User: The target is a C40 family peptidase/lipoprotein from Pasteurellaceae.

Target sequence: MQNTMIKFLSHLGKMVSFCLIFSLLTLYSHNAMASLSTKAATPSQLAKSNKSSHINASQKVLNVYRQWAGTRYRLGGTSKAGIDCSAFVKTTMSAAFNVHLPRSTAEQRYSGRAIAKSELRPGDLVFFRKNHHVGVYVGGGKFVHAGSSTGVTIASLSDRYWAKTYTQSRRVL

Starting minibinder: DFERELLKLQYAVLKQMLDTMEDLIDYLHEMIEESGGEEQRFFMRLLREFEAMYAQMEITEKQYEAALAQ

Predicted structure:
């Protein structure tokens, strides 16, 4: 805790410094703000669907996801009142595939066999934040998870945060 | 030109801000896991605020990318 707090405060200082620099640069610029406020919205892409076996596994995971979508995050939670990332993964894999994973992310990170990101198939586990967060891949570069601020939702491996924090993938099927 | 180079510099600083925010979010997750009770609830509230700021910064980053790709 104390070492982590020291690192947090140090990085917060860096953040304040960068914000000040960024603010000064944008105040110095007369027309850059108008140019910046033009079109930047990009629609989300859908990857091509895979063949029948991947479609079946993806459908099984998404069927469980639909029952849980929007459930709030709660550390240690295992129910519709609140659920954490590894509990959601455990529940999903049990319901979709009759696969029984350990309760904790710390144990789940060793389940099955390691696979490359390019080998991902629906039902594979994806890990983030140095193996502290876990979700279930559903195809098309997307995964389902219990996000700490979003609750149970779908996210993309190409999103900056998830791409940067991606740690490994595991196949348990 | 000068305005384009200024946009590049602003973009570079914004990318550093995004990287720093990602580290801040990771440290918050560690502190949440190591805490309990009221302290843990405080860190979770802070995490929500930082994630909201991070999402806004990502939108701004995409605007810079579009402007510089012209």
């Amino acid at each position: 805790m104390q070492n982590t707090m020291i690192k947090f405060l140090s990085h917060l200082g860096k953040m304040v410094s960068f914000c000040l620099i960024f603010s000064l640069l944008t105040l110095y610029s007369h027309n850059a703000m108008a140019s910046l406020s033009t079109k930047a919205a990009t629609p989300s892409q859908l990857a091509k669907s895979n063949k029948s076996s991947h479609i079946n596994a993806s459908q099984k995971v998404l069927n469980v996801y639909r029952q849980w979508a929007g459930t709030r995050y709660r550390l240690g939670g295992t129910s519709k009142a609140g659920i954490d990332c590894s509990a959601f993964v455990k529940t999903t894999m049990s319901a979709a595939f009759n696969v029984h994973l350990p309760r904790s992310t710390a144990e789940q990170r060793y389940s099955g066999r390691a696979i490359a990101k390019s080998e991902l198939r629906p039902g594979d586990l994806v890990f983030f934040r140095k193996n502290h967060h876990v979700g279930v891949y559903v195809g098309g570069g997307k995964f389902v998870h219990a996000g700490s601020s979003t609750g149970v939702t779908i996210a993309s491996l190409s999103d900056r945060y998830w791409a940067k924090t991606y740690t490994q993938s595991r196949r348990v099927l | 030109d000068f305005e384009r180079e200024l946009l590049k510099l602003q973009y570079a600083v914004l990318k550093q801000m995004l990287d720093t925010m990602e580290d801040l979010i990771d440290y918050l997750h560690e502190m949440i896991e190591e805490s309990g009770g009221e302290e843990q609830r405080f860190f979770m509230r802070l995490l929500r605020e930082f994630e909201a700021m991070y999402a806004q910064m990502e939108i701004t980053e995409k605007q810079y990318e579009a402007a510089l790709a012209q």

All structures and outcomes here are computed predictions rather than measurements, so real binding may differ.

What does Thr20Ile + Leu24Met + Tyr27Asp do to the binder?

Reply: Thr20 touches target His11, Lys14 and Met15; Leu24 touches target Phe8, His11, Leu12 and Met15; and Tyr27 touches target Thr4, Lys7, Phe8 and His11. Predicted stability is about unchanged, so the starting design remains the incumbent, the best so far. Ile20 and Met24 keep those partners, with Ile20 adding target Phe18. Asp27 forms a salt bridge to target Lys7 and hydrogen bonds to His11 and the Phe8 backbone, perhaps offsetting the lost ring.

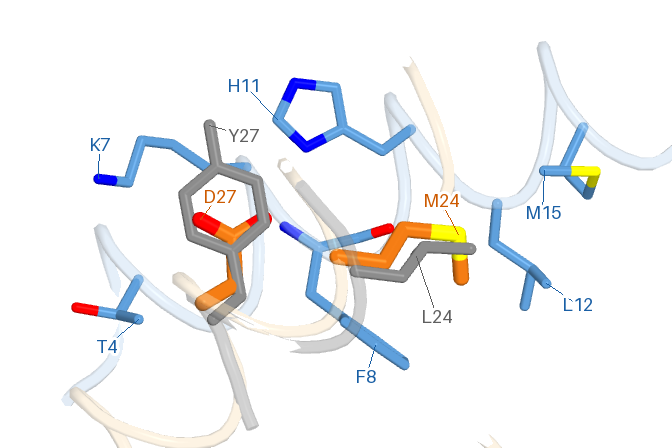
Tyr27Asp and Leu24Met near target Lys7, Phe8, His11 and Met15, with old side chains gray, new ones orange and target residues blue. Each close-up shows one of several predicted models, with close polar atoms joined by dashes; the discussion ignores those that don't recur across predictions.

User: And Tyr27Asp alone?

Reply: Replacing just the ring that lies along the target helix from Thr4 to His11 is predicted to be neutral. Asp27 again hydrogen-bonds to target His11 and the Phe8 backbone, while binder Glu30 pairs with target Lys7. Binder Asp23 loses its bond to that histidine, so gains and losses may cancel.

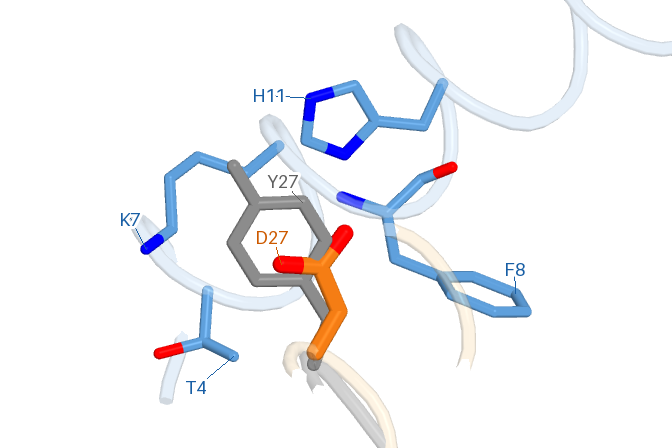
Tyr27Asp beside target Thr4, Lys7, Phe8 and His11.

User: What about Leu24Trp + Leu47His?

Reply: Leu24 nestles among target Phe8, His11, Leu12 and Met15, while Leu47, on the binder's second helix, grazes target Ser148. The variant is predicted to destabilize the complex severely. No reliable arrangement emerges, so new contacts are unknown. Tryptophan may be too bulky where leucine and methionine fit, though His47 could also be responsible.

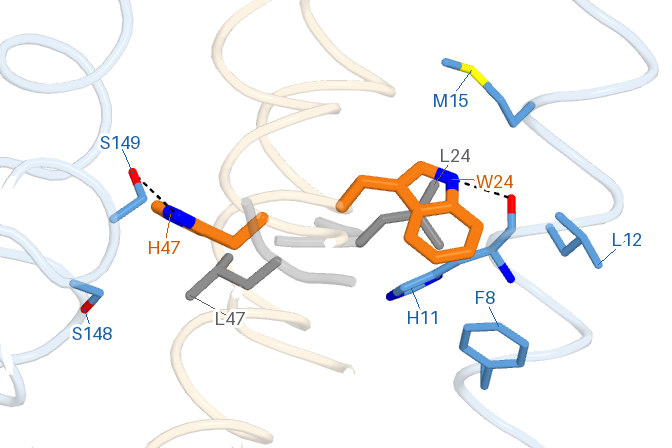
Leu24Trp and Leu47His with target Phe8, His11, Leu12, Met15 and Ser148.

User: How does Met21Lys + Leu47Gln fare?

Reply: Met21 rests against target Met15, and Leu47 is at the edge of target Ser148's reach. A large destabilization is predicted, with no dependable placement of the binder. Putting a charge into a hydrophobic contact is a plausible cause, but a polar residue at 47 might also disturb the binder's own packing.

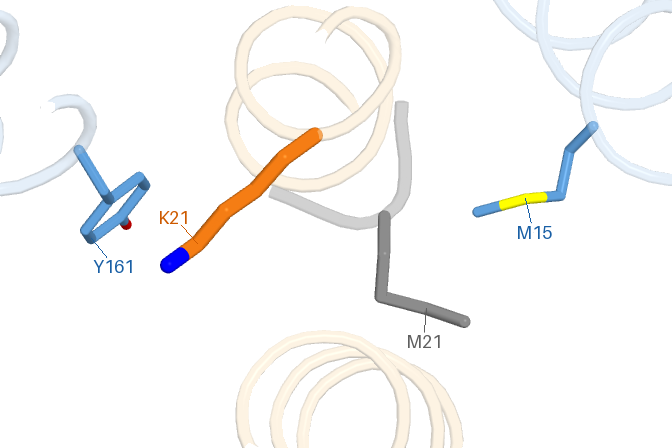
Met21Lys near target Met15 and Tyr161.

User: What happens with Ile25Trp?

Reply: Ile25 sits against target Tyr161. This mutation alone is predicted to destabilize the complex strongly. Trp25 still meets the tyrosine, but binder Phe43 and Phe50 lose target Met1 and Leu12, respectively. The large ring may push the second helix out of position.

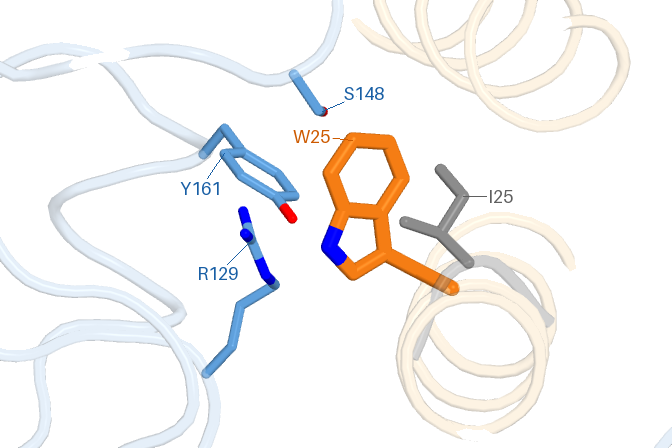
Ile25Trp with target Arg129, Ser148 and Tyr161.

User: And Lys15Glu + Glu58Arg?

Reply: Both original residues only brush target Arg160, and Glu58 also skims target Tyr161. The pair is predicted to stabilize the complex and becomes the incumbent. Glu15 forms a salt bridge with target Arg160, and Arg58 forms one with target Asp159. Better charge matching probably outweighs the repulsion from Arg58 lying against Arg160, although neither mutation can be credited alone.

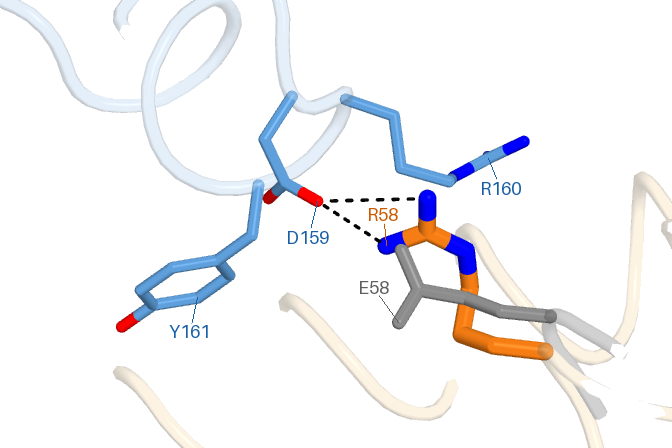
Glu58Arg beside target Asp159, Arg160 and Tyr161.

User: What does Val13Ala do?

Reply: Val13 fits against target Phe18, Ile21 and Phe22. Trimming it is predicted to destabilize the complex relative to the new incumbent. Ala13 reaches only Phe22, suggesting that a methyl group is too small to cover this hydrophobic patch.

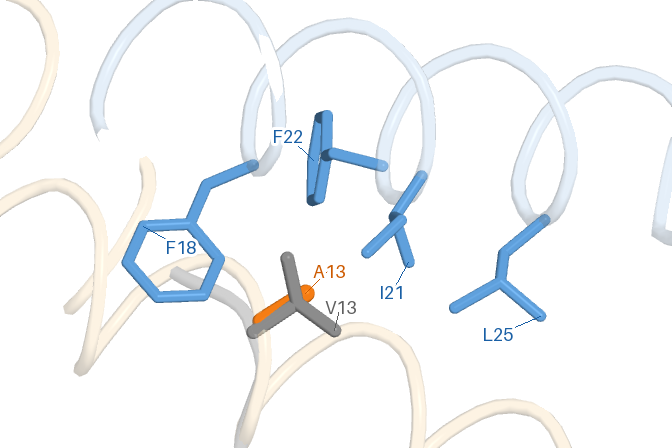
Val13Ala facing target Phe18, Ile21, Phe22 and Leu25.

User: How about Gln16Lys + Met31Leu?

Reply: Gln16 leans on target Phe18, and Met31 on target Met1, Thr4, Met5 and Phe8. The prediction shows little change in stability, and the incumbent stays. Lys16 keeps Phe18, while Leu31 gives up only Met1. Both replacements seem to supply much the same nonpolar surface as before.

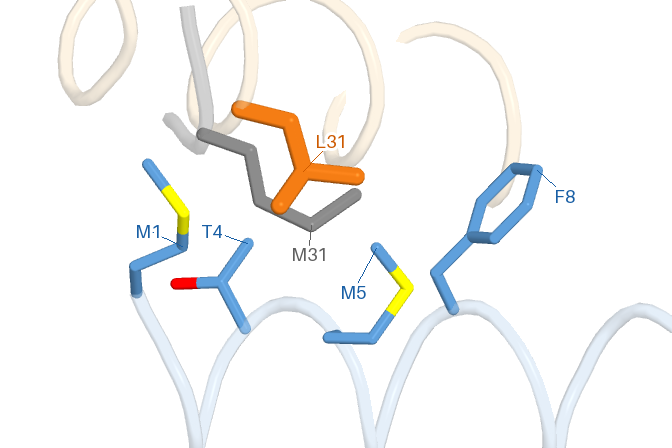
Met31Leu among target Met1, Thr4, Met5 and Phe8.

User: What comes of Leu28Met + Glu30Lys + Leu47Ile?

Reply: Leu28 contacts target Phe8, Glu30 hydrogen-bonds to target Thr4 and pairs with target Lys130, and Leu47 hardly reaches target Ser148. Together the mutations are predicted to destabilize the complex. Met28 keeps Phe8, but Lys30 loses both polar links and Ile47 has no lasting target contact. Reversing a charge near a target lysine is a likely cause, though it is not isolated here.

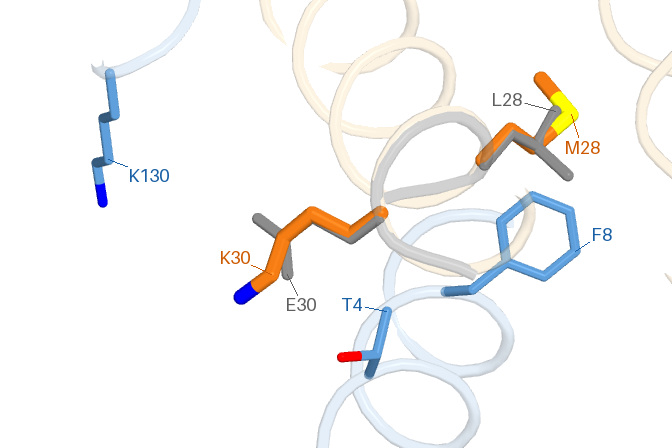
Glu30Lys and Leu28Met with target Thr4, Phe8 and Lys130.

User: What about Tyr27Asp on the current incumbent?

Reply: Tyr27 still covers target Thr4, Lys7, Phe8 and His11. The complex is predicted to be about as stable as before, so the mutation is not kept. Asp27 makes the same hydrogen bonds as earlier, again apparently an even trade of packing for polar contacts.

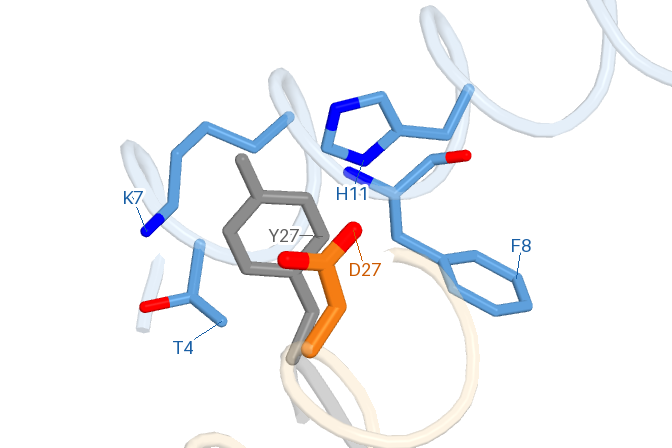
Tyr27Asp against target Thr4, Lys7, Phe8 and His11.

User: And Met31Thr + Met57Tyr?

Reply: Met31 spans target Met1, Thr4, Met5 and Phe8, whereas Met57 scarcely meets target Met15. Here the prediction is a less stable complex. Thr31 only grazes target Thr4. Tyr57 gains target Phe22, but binder Met17 loses both that ring and target Met15. Threonine may be too short and polar, and the tyrosine may displace a useful neighbor.

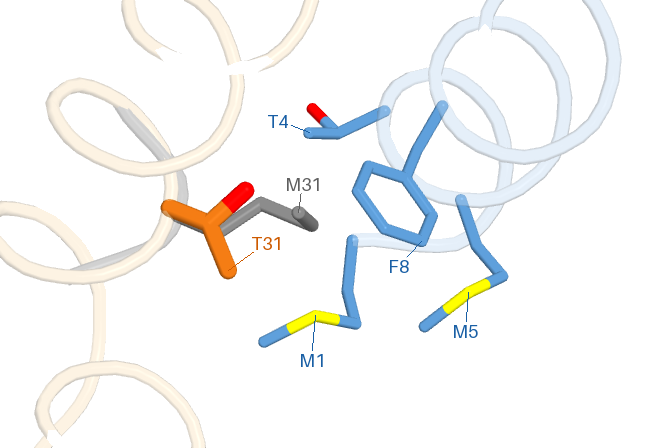
Met31Thr near target Met1, Thr4, Met5 and Phe8.

User: What does Asp26Asn change?

Reply: Asp26 touches target Arg129 and hydrogen-bonds to target Tyr161. The amide is predicted to stabilize the complex, and it joins the incumbent. Asn26 keeps the hydrogen bond and also lies against the tyrosine. A neutral group may be easier to bury there, but contacts are lost elsewhere, so the explanation is incomplete.

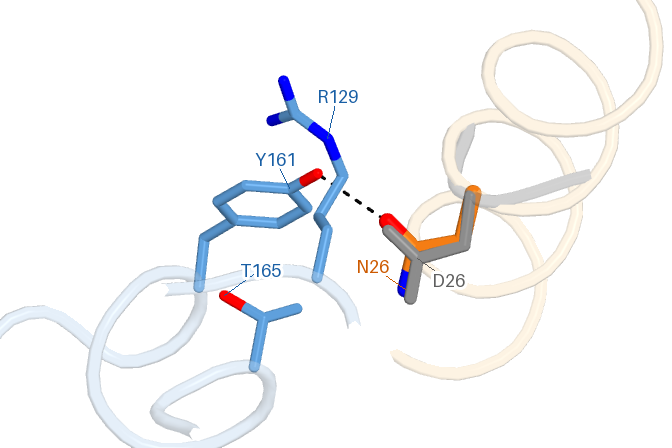
Asp26Asn with target Arg129, Tyr161 and Thr165.

User: How does Gln16Lys + Leu18Ile compare?

Reply: Gln16 contacts target Phe18, and Leu18 contacts target Arg160. No appreciable shift in stability is predicted, leaving the incumbent in place. Both new residues keep the same partners, which suggests that these positions accept side chains of similar size.

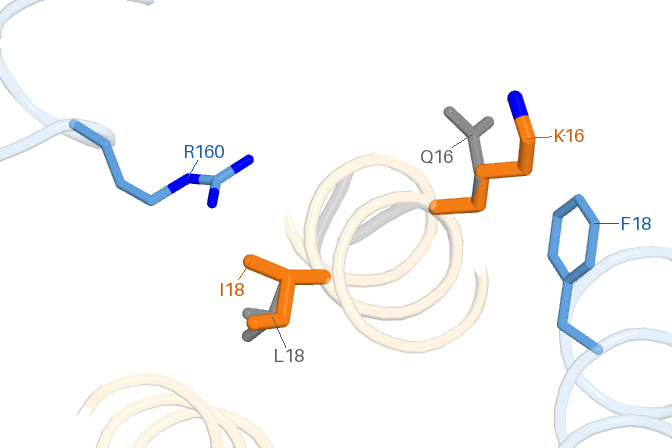
Gln16Lys and Leu18Ile beside target Phe18 and Arg160.

User: What about Gln16Lys + Tyr27Asp + Met31Leu?

Reply: Gln16 meets target Phe18, while Tyr27 and Met31 line the target between Met1 and His11. This combination is predicted to stabilize the complex and becomes the incumbent. Lys16 and Leu31 preserve their packing, including target Met1. Asp27 hydrogen-bonds to target His11 and the Phe8 backbone, binder Glu30 pairs with target Lys7, and binder Glu34 and Glu51 gain hydrogen bonds to target Thr4 and Ser149, respectively. These mutations appear earlier in neutral variants, so small gains may add up or depend on Asn26; the contacts do not settle which.

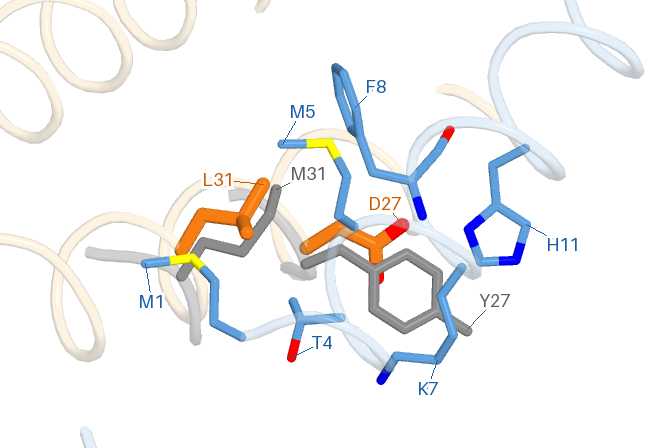
Tyr27Asp and Met31Leu along target Met1, Thr4, Met5, Lys7, Phe8 and His11.

User: And Val13Thr + Asn26Asp + Glu51Gln?

Reply: Val13 contacts target Phe18, Ile21 and Phe22, Asn26 contacts target Arg129 and Tyr161, and Glu51 hydrogen-bonds to target Ser148 and Ser149. The variant is predicted to destabilize the complex greatly. Thr13 keeps its neighbors but brings a hydroxyl into an oily patch, Asp26 gives up packing against Tyr161, and Gln51 loses the Ser149 bond. Undoing the earlier gain at 26 probably contributes, and the other mutations may add to the cost.

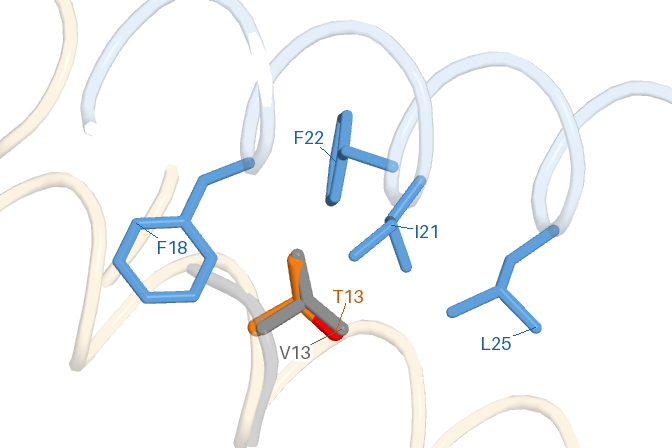
Val13Thr facing target Phe18, Ile21, Phe22 and Leu25.

User: What happens with Gln10Ile + Glu22Trp + Tyr54Gln?

Reply: Gln10 hydrogen-bonds to the backbone of target Leu25, Glu22 forms salt bridges with target Arg160 and Lys164, and Tyr54 rests on target Arg160 and Tyr161. A much less stable complex is predicted. Ile10 adds target Phe22 but loses the backbone bond, Trp22 touches target Arg129, Tyr161 and Thr165, and Gln54 hydrogen-bonds to target Tyr161. These new contacts probably cannot make up for the lost salt bridges and backbone bond.

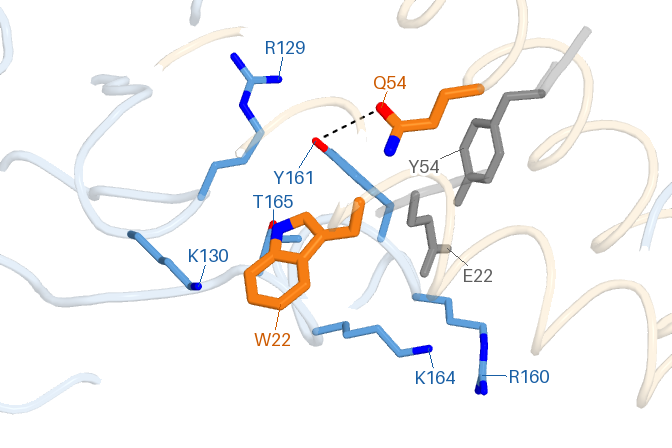
Glu22Trp and Tyr54Gln near target Arg129, Arg160, Tyr161, Lys164 and Thr165.

User: How about Glu3Asp + Glu22Tyr + Gln40Val?

Reply: Glu3 and Gln40 only skim target Asn31 and Leu75, respectively, while Glu22 bridges target Arg160 and Lys164. These mutations are predicted to destabilize the complex sharply. Asp3 and Val40 make no consistent target contact, and Tyr22 lies against target Tyr161, Lys164 and Thr165 without the salt bridges. As with tryptophan, losing the charge at 22 is the likeliest cause, though neither variant isolates it.

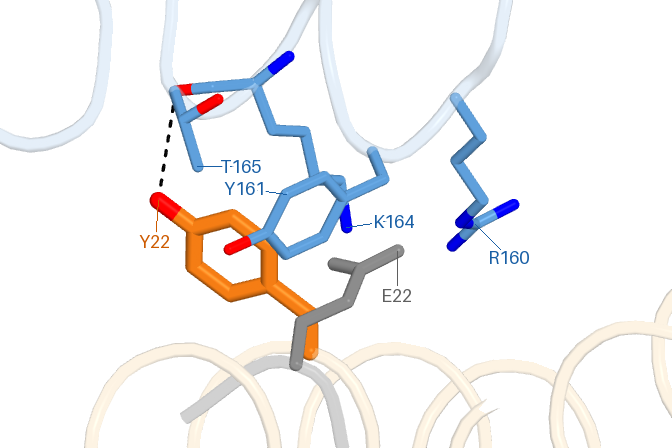
Glu22Tyr with target Arg160, Tyr161, Lys164 and Thr165.

User: Which design is best overall?

Reply: The incumbent carrying Lys15Glu + Gln16Lys + Asp26Asn + Tyr27Asp + Met31Leu + Glu58Arg. It is predicted to form a far more stable complex than the starting design, with a confidently modelled interface.

Final sequence: DFERELLKLQYAVLEKMLDTMEDLINDLHELIEESGGEEQRFFMRLLREFEAMYAQMRITEKQYEAALAQ

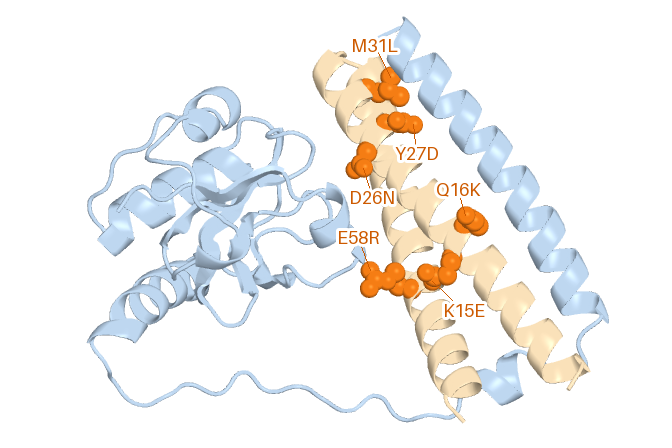
The whole final complex, with the target pale blue, the binder pale orange and side chains that differ from the start as orange spheres.

User: What does this target want from a binder?

Reply: The predictions favor medium-sized hydrophobic side chains along the target helix bearing Phe8, Leu12, Met15, Phe18 and Phe22. Binder Val13, Met17, Met21, Leu24, Leu28 and leucine or methionine at 31 supply them. Beside that strip, binder position 27 accepts tyrosine or aspartate, and Glu30 can pair with a target lysine.

Around target Asp159, Arg160 and Lys164, they favor complementary charges: binder Glu22, and Glu15 together with Arg58. Against target Tyr161, they prefer a compact Ile25 and a neutral, hydrogen-bonding Asn26.

They disfavor shrinking binder position 13 to alanine or enlarging 25 to tryptophan. Less certainly, because the mutations come in groups, they also disfavor polar residues at 13, 21, 31 or 47, tryptophan at 24, lysine at 30, and an aromatic ring in place of the charge at 22.